# An antibody Fv against an AsnC/Lrp ligand binding domain protein

A leucine near the start of a helix stood out in this binding site, because both chains of the starting antibody Fv converged on it. It belonged to the target, a transcription regulator AsnC/Lrp ligand binding domain-containing protein from Halobacteriales.

Target sequence: MAGTSDPDGSASRREGWPPGERIRELEREGRVDGYVPVLDYDALGMQTVLIRLCVEGDLEDVIAARPDRVTDAYETTGSYDAFLIARFDDLGELNGFLAGLSTDDRVTATTASVVLRTACEHEFARLLD

Starting Fv: VH: DVQLQESGPSLVKPSQTLSLTCSVTGDSITNSFNSWIRKFPGNRLEYMGFVFGNGLTYYNPSLKSRISITRDTSKNQYYLDLNSVTTEDTATYYCANGNVFYWGQGTLVTVSA VL: DIVLTQSPATLSVTPGNSVSLSCRASQSVSNSLHWYQQKSHESPRLLIKYATTLVSGIPSRFSGSGSGTDFTLSINSVETEDFGMYFCQQNKKVPLTFGGGTKLEIK

Here is the predicted structure of the unmutated complex.
Amino acid sequence: MAGTSDPDGSASRREGWPPGERIRELEREGRVDGYVPVLDYDALGMQTVLIRLCVEGDLEDVIAARPDRVTDAYETTGSYDAFLIARFDDLGELNGFLAGLSTDDRVTATTASVVLRTACEHEFARLLD
Amino acid sequence: DVQLQESGPSLVKPSQTLSLTCSVTGDSITNSFNSWIRKFPGNRLEYMGFVFGNGLTYYNPSLKSRISITRDTSKNQYYLDLNSVTTEDTATYYCANGNVFYWGQGTLVTVSA
Amino acid sequence: DIVLTQSPATLSVTPGNSVSLSCRASQSVSNSLHWYQQKSHESPRLLIKYATTLVSGIPSRFSGSGSGTDFTLSINSVETEDFGMYFCQQNKKVPLTFGGGTKLEIK
């Protein structure tokens, strides 16, 4: 039976946890693009780094020429063309990644910020009310 | 092999800016971390921060408002500026290169009136 | 911050005997832990990188072991030139941190 309402009917909203029936509604409406695990990168021992680039050519090609460390990439407005979220096993990997960007002719500017602490990430349930 | 040499004043007055230079030979600073590290009396080591060859910096949050690390790739040098020093900043200052460190000789900087 | 705790603080040894120095991390650093030697009035010298890899030019009597949170630097048949300070350092995450050191001295 499709379309059953929230079986719990709870009056309290759990932060970060939408009702299962609401998720199924979004799926039927074509509003779910897929599923991924929400990882605790700090517990995995990874260093998160935020990177902004100015890129001549396709952003996807610049990313593809690098080790698989970029989890999110966006083309943006502003003084930079792109914003990346990348995860590294240690500072040595970060060094190699930054060195690769600085020698890539398609990359004309790079800035990065090392994340000290993640305050929140992937809190999608707050959007669903 | 890479060699590093610190230079700058050995005595700085409180409230002034401590400025040091690291001269690097044997390898380019362009594609590596170029770090400053200090050793306090009592042998405690503190990582201060780095500049990457393209200008990217990281500063230890304990120093964030006071520290600046810059570089000049044409001279193969990088620099430390530490503002508003107090006697607690008396330490031996080292420059270091790489993702594992190759260290300079170190320079003792004393902060006193 | 990842805290590195070294023990013992001082280790007295007769030349020819073997010693082990401990470094414990407050959270896993995987193998991103490195060992340095610093003798009086000298700059630190890298001995072991990535927990176990002996750096070129360092005598084979030095070795490193461990991963995660517990690490050991071993010196087989200590020589008089080995006396000095030994400290560990992690580059797993910023801020990079150092252990408090172990002083190796003649007994």

Residues are numbered sequentially along each chain, not by an antibody convention. All structures and binding outcomes here were predictions, untested by experiment.

That leucine, target L91, lay against heavy-chain F33 and light-chain V94 and L96, and shared a backbone hydrogen bond with light-chain N91. The heavy chain followed the target helix through N95, L98 and A99, while the light chain reached the target segment from D42 to Q47.

## The two CDR3 loops

The first variant combined heavy-chain N99→P with light-chain K93→L. The asparagine had rested on target G92, and the lysine had formed a salt bridge with target D42. Together the changes were predicted to strengthen binding, and both entered the running best.

The proline touched target G92 and N95, the leucine lay along target G45, M46 and Q47, and heavy-chain N31 gained a backbone hydrogen bond to target N95. Broader packing may have outweighed the lost salt bridge, although neither change could be credited separately.

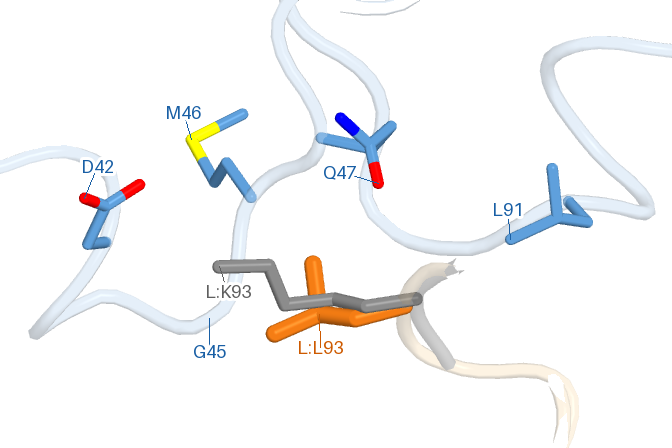
Light-chain K93→L near target D42, G45, M46 and Q47, with the old side chain gray, the new one orange and target residues blue. These views use one predicted model apiece and draw its polar contacts as dashes; a bond that most other predictions lack is treated as absent in the text.

## Along the target helix

Heavy-chain F52→V replaced a CDR-H2 ring that had packed against target N95 and L98. Relative to the running best, it seemed in the model to disfavor complex formation, so the phenylalanine stayed. Valine reached only target L98, and heavy-chain N31 lost its contacts with target N95, A99 and S102. The short side chain probably supported this stretch of helix less well.

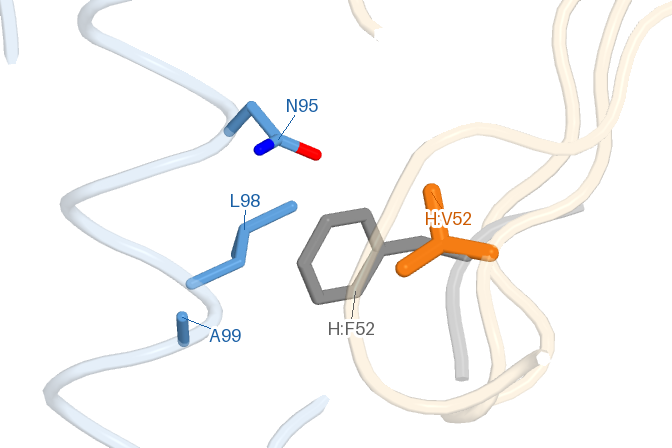
Heavy-chain F52→V beside target N95, L98 and A99.

Heavy-chain S32→N lengthened a CDR-H1 residue that had only grazed target N95. The variant was predicted to associate about as readily as the running best and was set aside. Asparagine formed a hydrogen bond to target N95, but heavy-chain N31 lost one to target S102, so gain and loss may have cancelled.

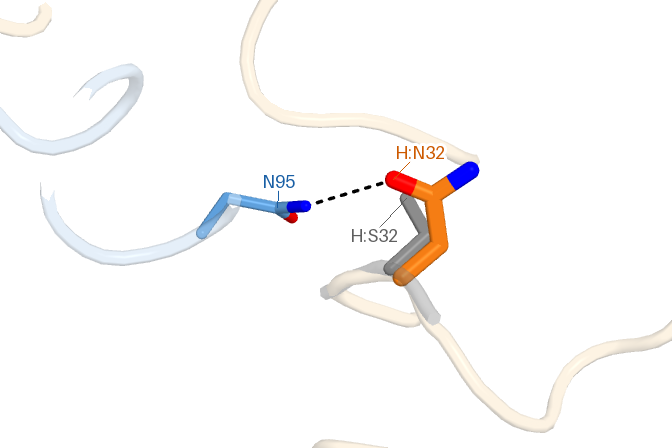
Heavy-chain S32→N beside target N95.

## The target strand and the surroundings of L91

Heavy-chain G55→I placed a side chain at a CDR-H2 position that had made no lasting contact with the target. Predicted binding got better, and the change was carried forward.

Isoleucine packed against target L98, T110 and T111, with backbone hydrogen bonds to target T111 and A112. Heavy-chain S32 also gained a hydrogen bond to target N95. The new side chain probably filled space between helix and strand while the loop's backbone paired with the strand's edge.

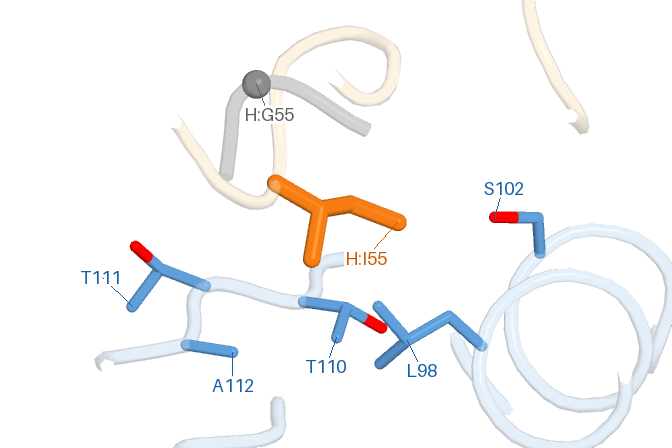
Heavy-chain G55→I among target L98, T110, T111 and A112.

The next variant joined heavy-chain S32→N and F33→I with light-chain V94→L. The serine had hydrogen-bonded to target N95. The phenylalanine had covered target L91, L94 and N95, and the valine had touched target L91 and V114. The combination strengthened predicted binding and became the running best.

Asparagine kept the bond to target N95, isoleucine held target L91 and N95 but not L94, and leucine retained the valine's partners. Heavy-chain Y58 now met target V114 and light-chain N91 packed against target L91, although heavy-chain N31 lost its hold on target N95 and A99. A closer fit around the two hydrophobic target residues was a plausible cause, but the gain could not be assigned to one change.

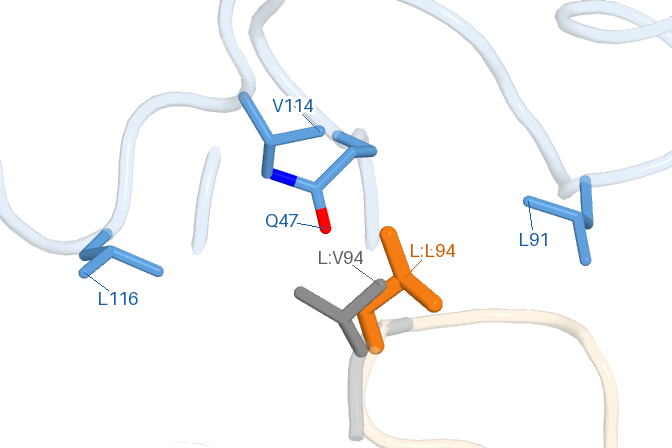
Light-chain V94→L near target Q47, L91, V114 and L116.

Heavy-chain Y58→F and P99→D came together. The tyrosine had leaned on target V114, and the proline on target L91, G92 and N95. In the model, the pair seemed to leave complex formation unaffected, and neither was kept. Phenylalanine still met target V114, suggesting that the hydroxyl was dispensable. Aspartate kept target G92 and N95 while losing L91.

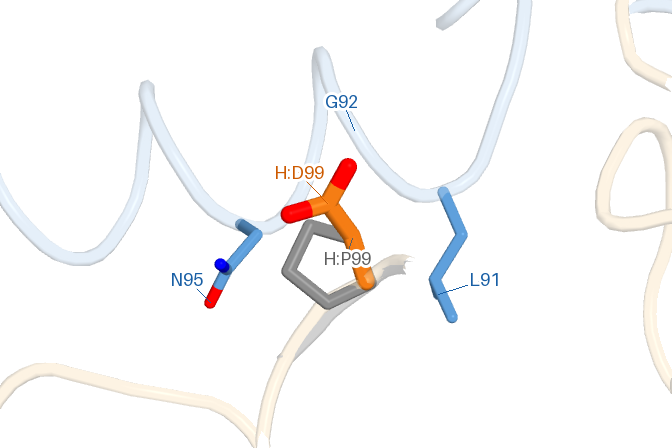
Heavy-chain P99→D beside target L91, G92 and N95.

Heavy-chain F52→I was paired with light-chain L96→K. The ring had spanned target N95, L98 and A99, and the leucine had touched target L91. This variant was predicted to associate far less readily than the running best and was dropped.

Isoleucine only brushed the helix, heavy-chain N32 and I33 lost their hydrogen bonds to target N95, and the latter also parted from target L91. Lysine still reached that leucine, bringing a charge to a hydrophobic surface. The missing ring, the cost of burying a charge, or both could have been responsible.

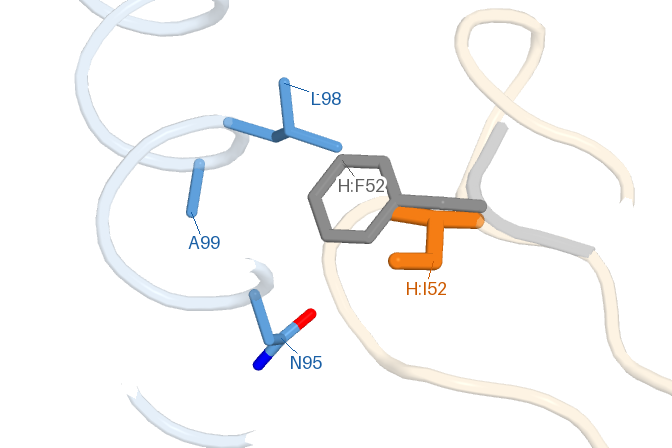
Heavy-chain F52→I beside target N95, L98 and A99.

Light-chain L94→N altered a CDR-L3 residue that had packed against target L91 and V114 and made a backbone hydrogen bond to target Q47. Predicted binding got much worse, and the leucine stayed. The Fv could not be placed reliably, so its new contacts were unknown. Asparagine is close to leucine in size but polar, which suggested that this position needed a hydrophobic side chain.

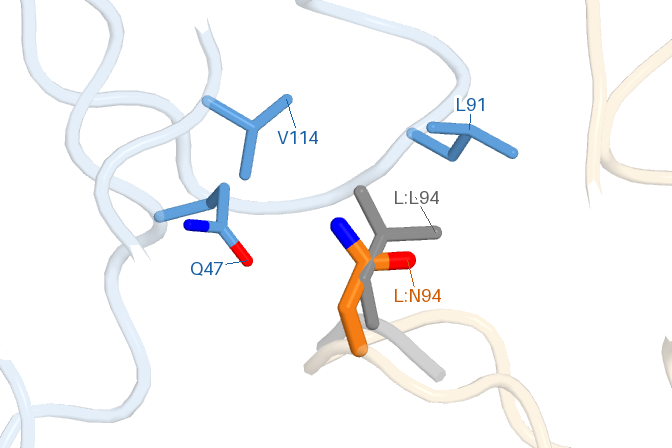
Light-chain L94→N, laid onto the earlier design's pose, near target Q47, L91 and V114.

## The edges of the site and CDR-H3

Heavy-chain I55→V was tried with light-chain S32→A and Y50→H. The isoleucine had contacted target L98, T110 and T111, the serine had hydrogen-bonded to target D90, and the tyrosine had skimmed target D90 and G92. The changes left predicted binding essentially unchanged and were not adopted.

Valine preserved the packing and the backbone bond with target A112. Alanine gave up the hydrogen bond, and histidine made no consistent contact, so the interactions with target D90 probably contributed little.

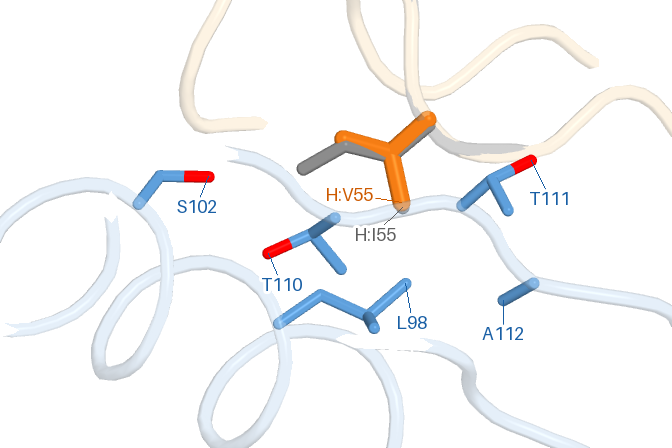
Heavy-chain I55→V among target L98, T110, T111 and A112.

Heavy-chain P99→D was then made alone, replacing the proline that sat against target L91, G92 and N95. Relative to the running best, modelled complex formation seemed unaffected, and the proline remained. Aspartate again touched only target G92 and N95, implying that this position needed neither the ring nor its contact with target L91.

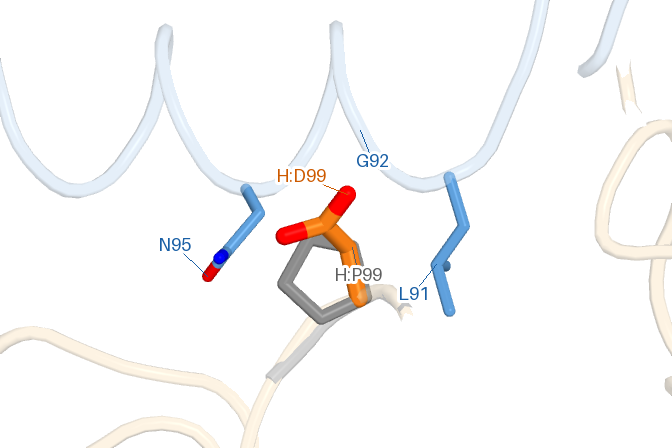
Heavy-chain P99→D near target L91, G92 and N95.

## The heavy-chain face and its light-chain neighbors

Heavy-chain F52→W enlarged the ring lying over target N95, L98 and A99. The variant was expected to associate about as readily as the running best and was not retained. Tryptophan hydrogen-bonded to target N95 and covered target L98, A99 and S102, while heavy-chain I55 lost touch with target L98. The larger ring may have gained contact at its neighbor's expense.

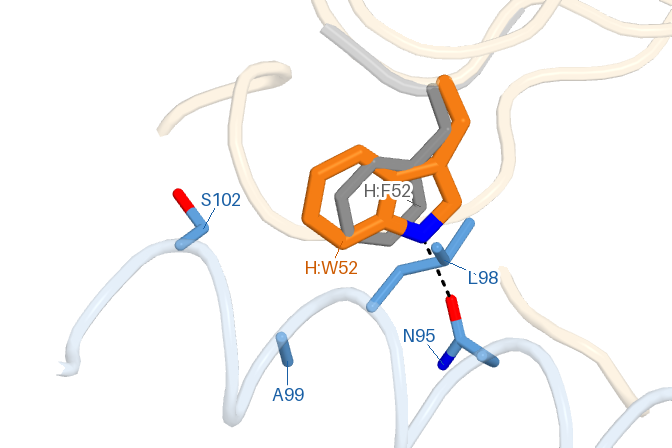
Heavy-chain F52→W beside target N95, L98, A99 and S102.

Another variant combined heavy-chain F52→T and Y58→R with light-chain L94→F. The phenylalanine had lain on target N95, L98 and A99, the tyrosine on target V114, and the leucine on target L91 and V114. Computed binding got far worse, and all three were discarded.

No trustworthy pose emerged. Removing the ring from the helix, bringing a charge toward target V114 and crowding target L91 were all possible causes that this variant could not separate.

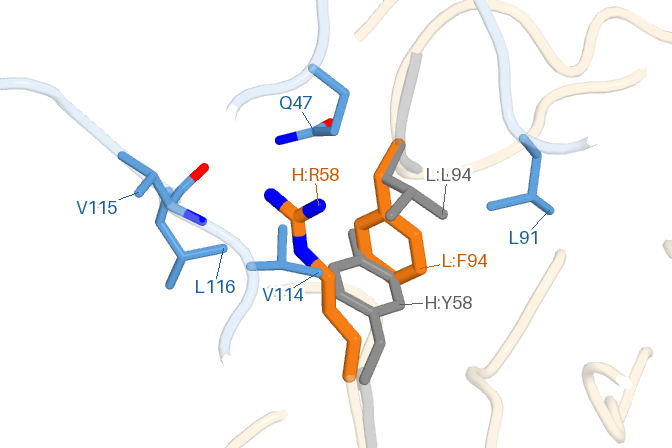
Heavy-chain Y58→R and light-chain L94→F, laid onto the earlier design's pose, near target Q47, L91, V114, V115 and L116.

Heavy-chain N32→D put an acid in place of the amide that had hydrogen-bonded to target N95. It left predicted binding about the same, and the asparagine stayed. Aspartate also bonded to target N95, presumably because either side chain can accept a hydrogen bond from an amide.

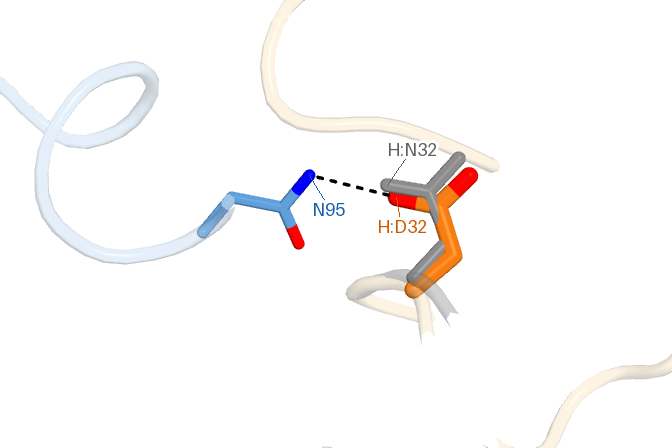
Heavy-chain N32→D beside target N95.

Heavy-chain I33→F, N34→W and V100→P followed. The isoleucine had packed against target L91 and N95, whereas the other two had no persistent target contact. The set seemed to disfavor complex formation in the model and was not carried forward.

Phenylalanine regained target L94 but lacked the backbone hydrogen bond to target N95. Heavy-chain P99 lost target G92 and N95, and light-chain N91 no longer packed against target L91. The new tryptophan and proline made no steady contact themselves, but may have shifted the loops, since phenylalanine had allowed that backbone bond in the starting design.

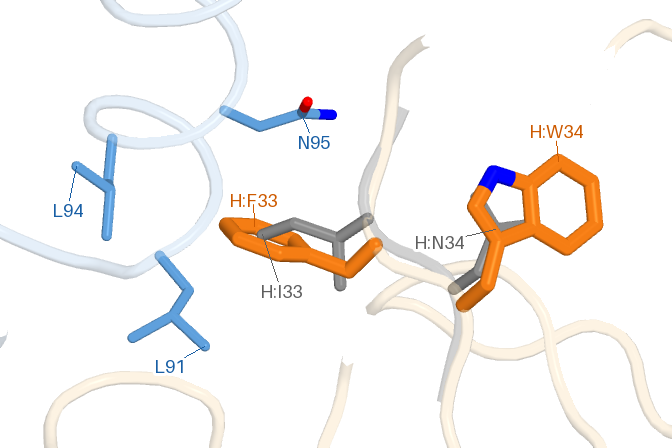
Heavy-chain I33→F and N34→W with target L91, L94 and N95.

Heavy-chain I55→L and P99→R were combined with light-chain S32→Y. The isoleucine had bridged target L98, T110 and T111, the proline had met target L91, G92 and N95, and the serine had bonded to target D90. The variant was predicted to associate far less readily than the running best and was dropped.

Its pose was too uncertain for contacts to explain the result. Compact replacements had been tolerated at all three positions, so the bulk of arginine or tyrosine, or leucine's different branching, may have spoiled the fit.

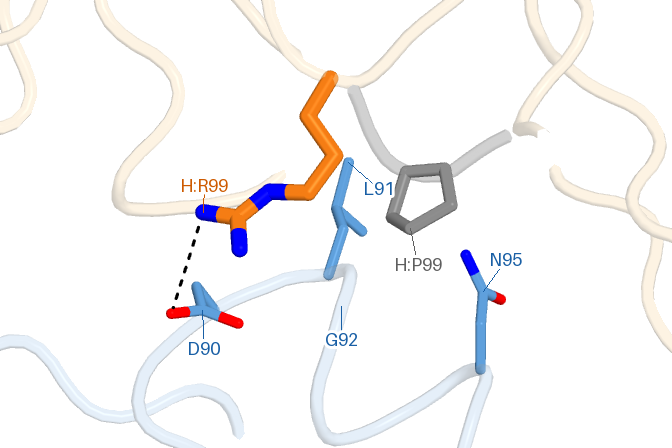
Heavy-chain P99→R, laid onto the earlier design's pose, near target D90, L91, G92 and N95.

Heavy-chain F52→Y added a hydroxyl to the ring resting on target N95, L98 and A99. Predicted binding stayed about where it was, and the phenylalanine was kept. Tyrosine packed against target L98 and hydrogen-bonded to the backbone of target A99. As with tryptophan, the aromatic surface appeared to matter more than an added polar contact.

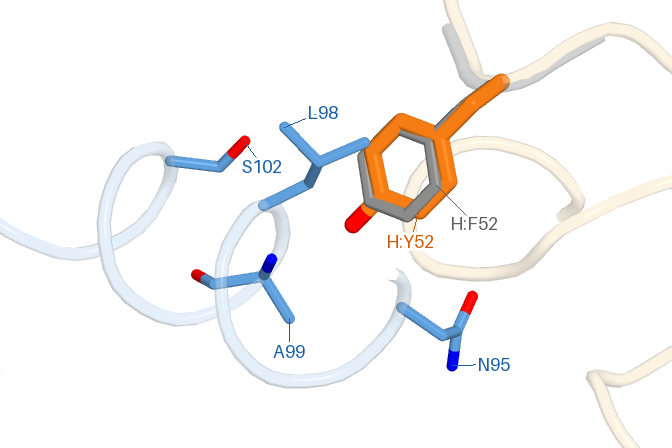
Heavy-chain F52→Y beside target N95, L98, A99 and S102.

## The whole interface

The best design overall was the fifth variant, carrying heavy-chain S32→N, F33→I, G55→I and N99→P with light-chain K93→L and V94→L. Its interface was modelled with confidence, and its predicted binding was far better than that of the starting Fv.

Final Fv: VH: DVQLQESGPSLVKPSQTLSLTCSVTGDSITNNINSWIRKFPGNRLEYMGFVFGNILTYYNPSLKSRISITRDTSKNQYYLDLNSVTTEDTATYYCANGPVFYWGQGTLVTVSA VL: DIVLTQSPATLSVTPGNSVSLSCRASQSVSNSLHWYQQKSHESPRLLIKYATTLVSGIPSRFSGSGSGTDFTLSINSVETEDFGMYFCQQNKLLPLTFGGGTKLEIK

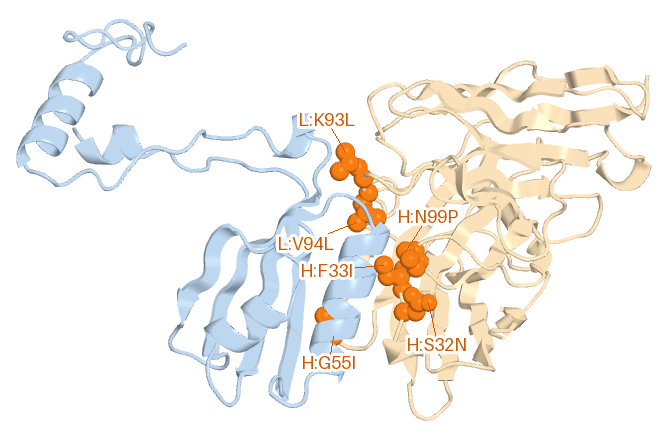
The final complex, with the target pale blue, the binder pale orange and side chains that differ from the start as orange spheres.

The predictions favored a binder that enclosed target L91 and V114 in hydrophobic side chains, with leucines at light-chain 94 and 96 and an aromatic ring at heavy-chain 58. Along the helix they favored an aromatic residue at heavy-chain 52, where F, Y and W served about equally. Isoleucine or valine at heavy-chain 55 linked helix and strand. Backbone hydrogen bonds to target Q47, L91, N95 and A112 accompanied this packing.

Heavy-chain 32 accepted small hydrogen-bonding residues, and heavy-chain 99 accepted proline or aspartate. Heavy-chain I33 and light-chain L93 added nonpolar contact, though each was favored only as part of a combination.

The predictions argued most directly against a polar residue at light-chain 94 and a small one at heavy-chain 52. With less certainty, because the changes came in groups, they also argued against positive charges beside target L91 or V114 and extra bulk at heavy-chain 34 or light-chain 32 and 94.